User: A glutamate in a loop sits amid the binding site on this fibrinogen C-terminal domain-containing protein from a viral metagenome. The binder is an antibody Fv.

Target: MSRGAGRGNVIIDSLPDNKYKVSDVDNAGDPEYCGFLHASGGWYIIEITGGTEYRYAKGDADYATNWTGRAELSYGYYSETF

Starting design: VH: EVQLQESGPSLVKPSQTLSLTCSVTGDSISDYGWSWIRKFPGNKLEYMGYIDPNGDTDYHPSLKSRISITRDTSKNQYYLQLNSVTTEDTATYYCARKSGEYWGQGTSVTVSS VL: DIVLTQSPATLSVTPGDSVSLSCRASQSVGLYLHWYQQKSHESPRLLIKYAKTLLSGIPSRFSGSGSGTDFTLSINSVETEDFGMYFCQQTDSNPYTFGGGTKLEIK

How does it meet that glutamate?

Model: Heavy CDRs 1 and 3 surround it, E72, while the light chain lies against the target strands bearing E47, T49, E53 and R55. All structures and binding effects here are model predictions, not experimental findings. Numbering is sequential along each chain; residues not marked heavy or light are the target's.

User: What would you expect heavy P53L to do to binding strength?

Model: Probably little. In CDR-H2, leucine keeps proline's contacts with G69 and L73 and reaches N66, but heavy D31 leaves T68 and G69. Gain and loss may cancel, and the starting design stays.

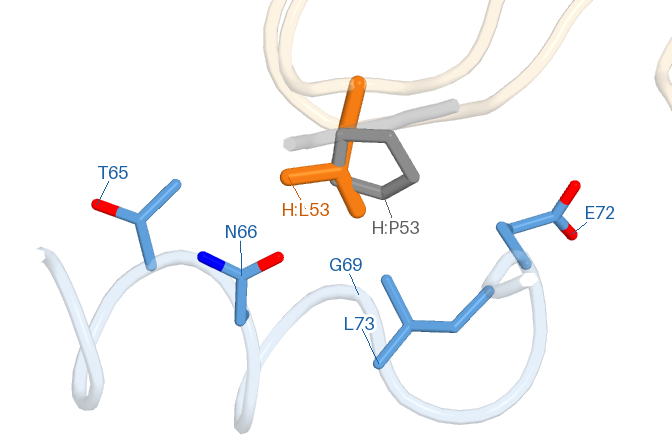
Heavy P53L near N66, G69 and L73, with the old side chain gray, the new one orange and target residues blue. Each close-up shows one of several predicted models, with close polar atoms joined by dashes; some don't hold up in repeat predictions, and the text doesn't count them.

User: Does light G30Y reduce binding?

Model: No, predicted binding increases. This CDR-L1 glycine only grazes E53, whereas tyrosine rests against it, plausibly filling empty space. Light L31 and light Y32 lose hydrogen bonds, but heavy D52 gains one to the S74 backbone and heavy P53 reaches E72. This becomes the best design so far.

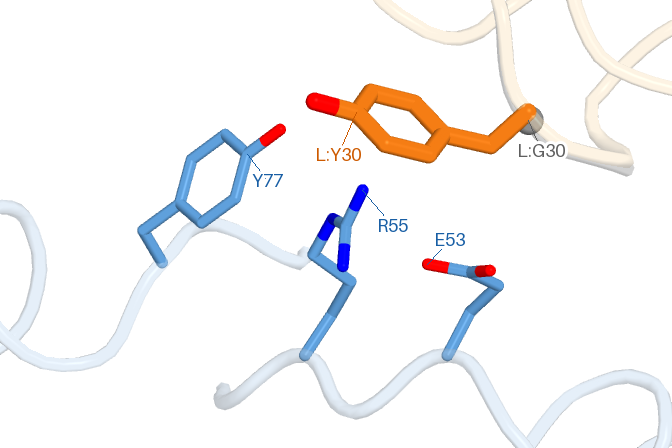
Light G30Y beside E53, R55 and Y77.

User: True or false: heavy R97S/light Y50D would cost some binding.

Model: True, the predicted loss is large, with no reliable pose. The pair removes a CDR-H3 arginine from E72 and a CDR-L2 ring from P31 and T49. Either could be responsible, and both are dropped.

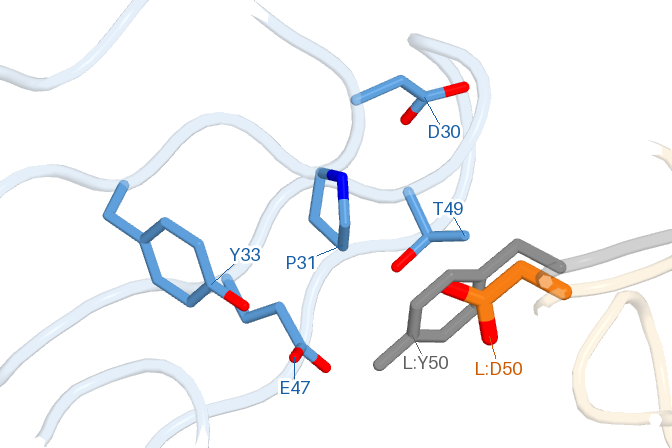
Light Y50D near P31, E47 and T49.

User: How does heavy P53L change affinity with light Y30 present?

Model: It probably lowers it, so proline stays. Leucine reaches T65 and N66 but gives up proline's new contact with E72, and heavy D31 again leaves T68 and G69. Proline may simply have more to lose in this background.

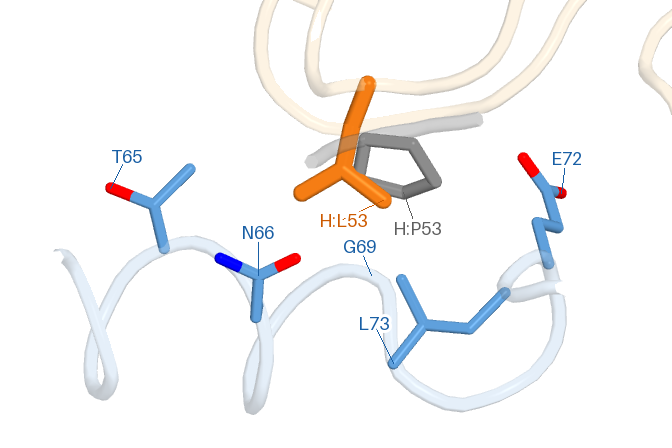
Heavy P53L among T65, N66, G69, E72 and L73.

User: Would heavy P53L/light Y32R/light N94D likely compromise the binder's hold?

Model: Yes, severely in the prediction, and none is kept. In CDR-L1, arginine replaces a ring lying on T49, E53 and R55. It forms salt bridges with E47 and E53 but approaches the positive R55, which may offset them. Light D94 makes no lasting contact, and the leucine, already unfavorable alone, loses G69 and E72.

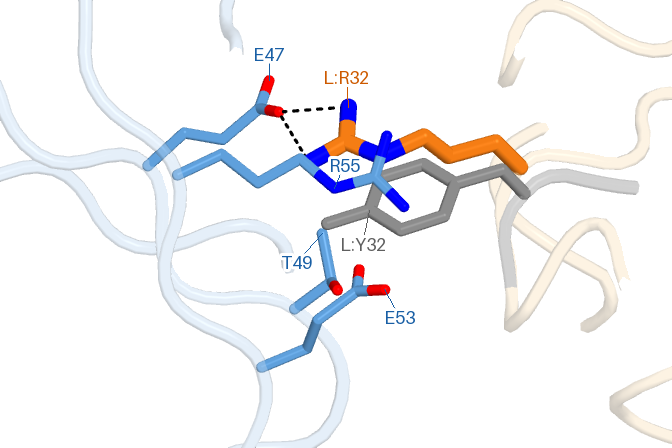
Light Y32R facing E47, E53 and R55.

User: Classify heavy R97K: is binding increased, decreased or unchanged?

Model: Greatly decreased in the prediction, so arginine stays. No dependable pose emerges, although lysine keeps the positive charge. Arginine's longer reach and flat guanidinium group may be needed to sit against E72 or support CDR-H3.

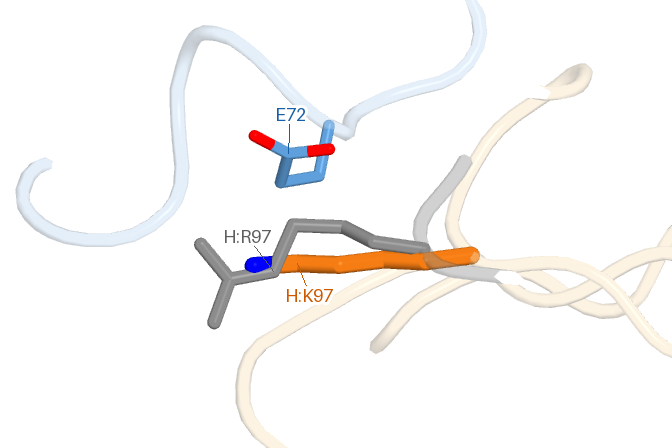
Heavy R97K beside E72.

User: What would you expect from heavy D56K/heavy S99N?

Model: Probably stronger binding. In CDR-H2, lysine reaches S74, where aspartate had no stable contact. In CDR-H3, asparagine hydrogen-bonds to E72 as serine did. Extra positive charge may suit this acidic site, but neither mutation is isolated. Both join the best design so far.

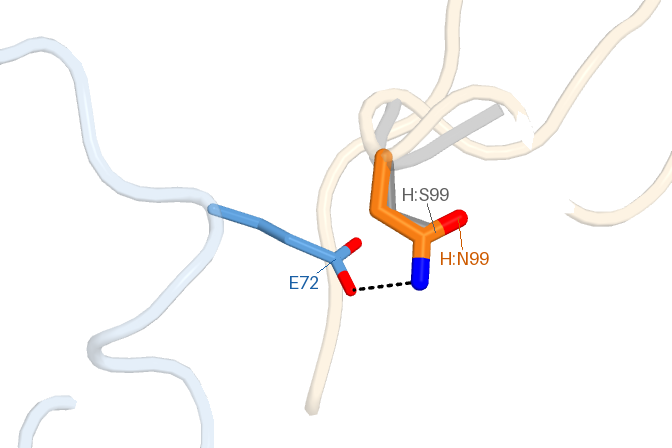
Heavy S99N beside E72.

User: Does heavy D58Y reduce binding?

Model: Yes, predicted binding falls, and this round is discarded. The CDR-H2 aspartate only brushes S74, and tyrosine finds no lasting partner. The contacts do not explain the loss.

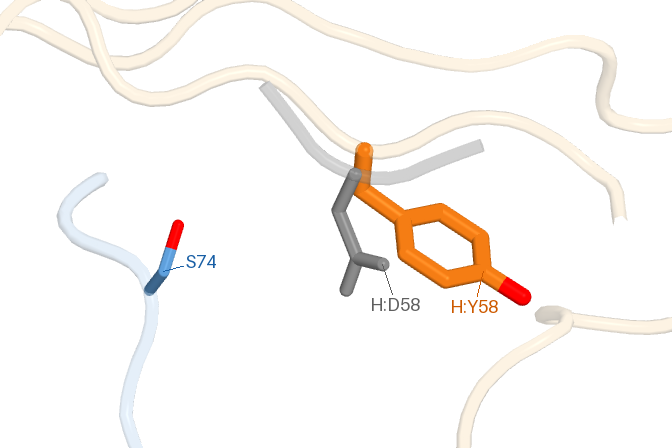
Heavy D58Y near S74.

User: True or false: heavy S30Y would cost some binding.

Model: False; predicted binding is about the same. This CDR-H1 serine skims T65, and tyrosine settles against that helical residue, perhaps too peripherally to help. Serine stays.

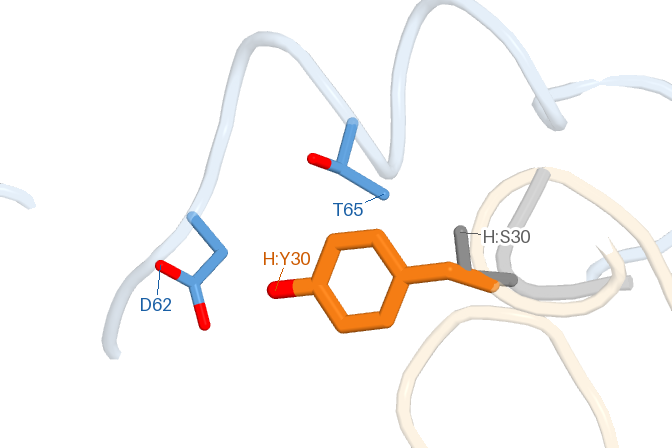
Heavy S30Y near D62 and T65.

User: How does heavy D52W/heavy K98R change affinity?

Model: It probably lowers it sharply, and neither is kept. In CDR-H2, tryptophan covers E72, L73 and S74 but loses aspartate's hydrogen bond to the S74 backbone, and heavy Y50 leaves S74. In CDR-H3, arginine gains a salt bridge with E72 and trades lysine's bond to the L73 backbone for one to A71. Added bulk may disturb the fit around this loop.

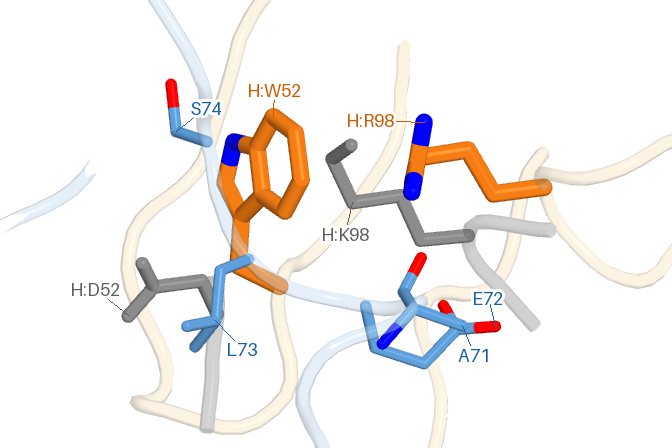
Heavy D52W/heavy K98R around A71, E72, L73 and S74.

User: Would heavy D52N/light Y32L/light Y50Q likely compromise the hold?

Model: Yes, the predicted hold is far weaker, without a credible pose, so all are dropped. The aspartate bonding to S74 loses its charge, while the rings covering P31, T49, E53 and R55 disappear. Their effects cannot be separated.

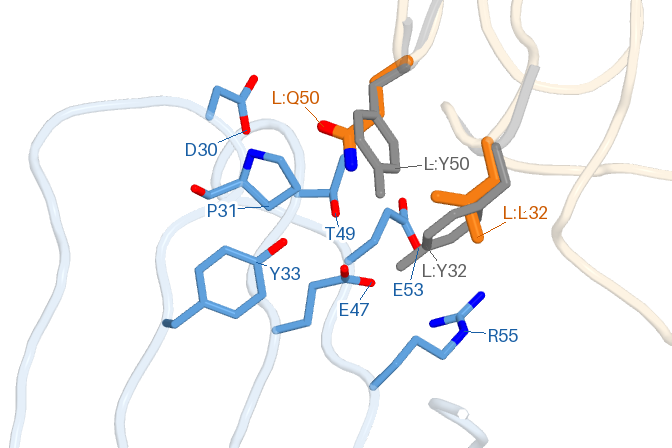
Light Y50Q/light Y32L laid onto the earlier design's pose, near P31, T49, E53 and R55.

User: Classify the effect of light Y32F on binding.

Model: Essentially unchanged in the prediction. Phenylalanine lies on T49, E53 and R55 just as tyrosine does, suggesting the hydroxyl is dispensable here. With no gain, tyrosine stays.

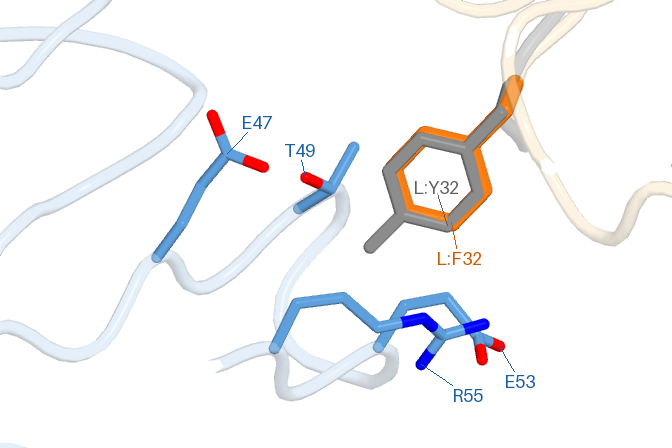
Light Y32F against T49, E53 and R55.

User: What would you expect heavy D52V to do?

Model: Probably weaken binding greatly, so aspartate stays. Valine still touches L73, but its nonpolar side chain cannot hydrogen-bond to the S74 backbone. Heavy P53 also leaves E72 and heavy N54 leaves N66, suggesting that aspartate positions the whole of CDR-H2.

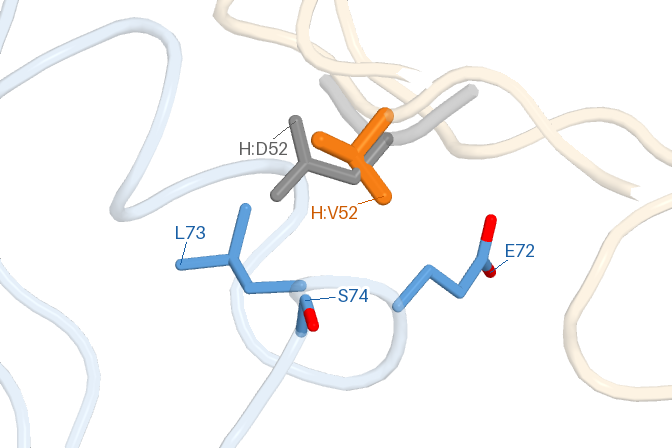
Heavy D52V near E72, L73 and S74.

User: Does heavy G33A/light Y50F reduce binding?

Model: Yes, predicted binding drops steeply, and both are discarded. In CDR-H1, alanine keeps glycine's backbone hydrogen bond to E72 and adds a methyl against it, while heavy D52 loses L73 and S74. Phenylalanine preserves tyrosine's contacts with P31 and T49. Crowding by alanine is plausible, though the lost hydroxyl could also matter.

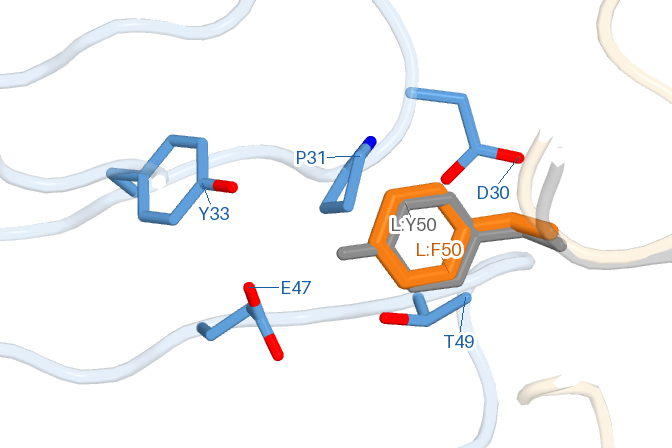
Light Y50F near P31, E47 and T49.

User: True or false: heavy S30R/heavy R97P would cost some binding.

Model: True, much of the predicted binding is lost, and neither is kept. The new arginine only skims T65, like serine. Proline gives up the old arginine's salt bridge and scarcely reaches E72, while heavy D52 loses L73 and S74. Given the result for heavy R97K, proline is the likelier cause.

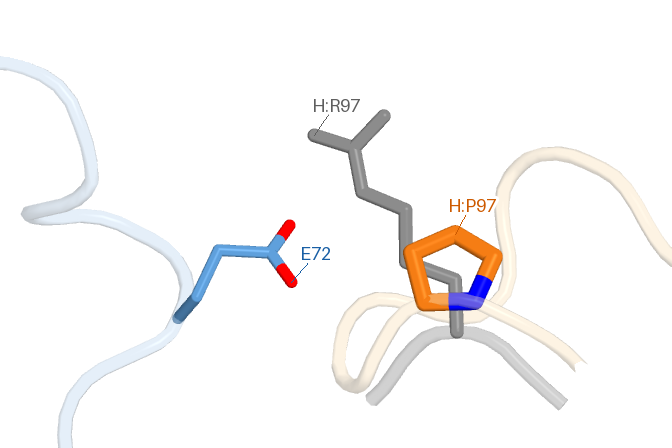
Heavy R97P beside E72.

User: How does heavy G33T change affinity?

Model: It probably lowers it greatly, so glycine stays. Threonine adds packing and hydrogen bonding to E72, yet heavy D52 loses L73 and S74, and heavy P53 leaves G69. As with alanine, a side chain here seems to push CDR-H2 away from the target.

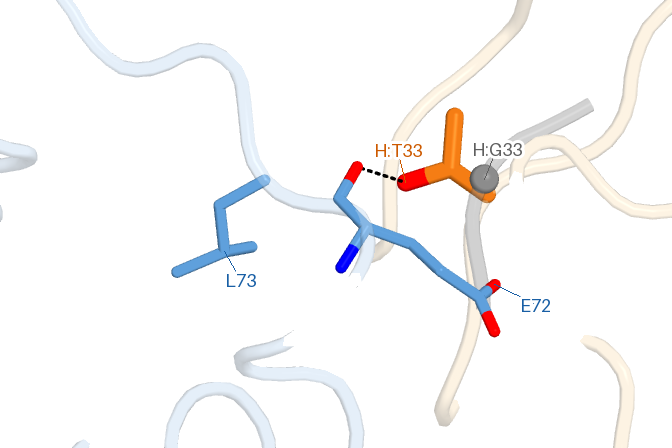
Heavy G33T beside E72 and L73.

User: Would heavy T57I/heavy N99S/light T91F likely compromise the hold?

Model: Unlikely; the hold probably tightens, and all three are carried forward. The restored serine hydrogen-bonds to E72 as asparagine did. Isoleucine in CDR-H2 and phenylalanine in CDR-L3, like the threonines they replace, make no lasting target contact, so they may act by shaping the binder's loops. Heavy N54 gains W43 and the K58 backbone, but light D92 loses its salt bridge with R55 and heavy E101 approaches the like-charged E72. The contacts leave the gain largely unexplained.

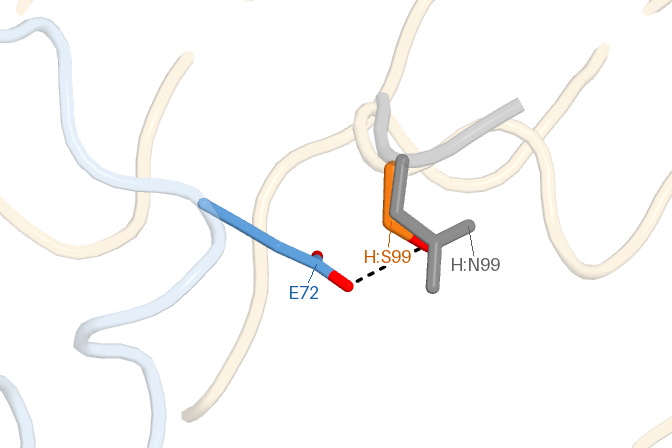
Heavy N99S beside E72.

User: Which design is best overall?

Model: The one carrying heavy D56K/heavy T57I/light G30Y/light T91F. It is predicted to bind far better than the start, with a confidently modelled interface.

Final design: VH: EVQLQESGPSLVKPSQTLSLTCSVTGDSISDYGWSWIRKFPGNKLEYMGYIDPNGKIDYHPSLKSRISITRDTSKNQYYLQLNSVTTEDTATYYCARKSGEYWGQGTSVTVSS VL: DIVLTQSPATLSVTPGDSVSLSCRASQSVYLYLHWYQQKSHESPRLLIKYAKTLLSGIPSRFSGSGSGTDFTLSINSVETEDFGMYFCQQFDSNPYTFGGGTKLEIK

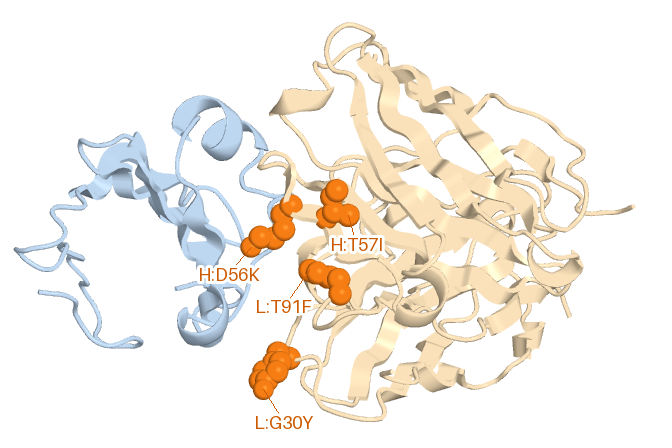
The final complex, with the target pale blue, the binder pale orange and side chains that differ from the start as orange spheres.

User: What does this target want from a binder?

Model: The predictions favor a close, polar fit around E72, L73 and S74. E72 is best served by arginine at heavy 97, glycine at heavy 33 and serine or asparagine at heavy 99. Aspartate at heavy 52 and lysine at heavy 98 bond to the loop's backbone, with proline at heavy 53 alongside. Lysine at heavy 56 reaches S74, though its benefit appears only in combination.

Across the strands, the predictions favor aromatic rings: tyrosine at light 30 against E53, tyrosine or phenylalanine at light 32 over E53 and R55, and tyrosine at light 50 over P31 and T49, though that position is never varied alone.

They argue against replacing heavy R97, even with lysine, adding a side chain at heavy 33, or putting a hydrophobic one at heavy 52. Extra contacts with E72 do not appear to repay losing the hold on L73 and S74.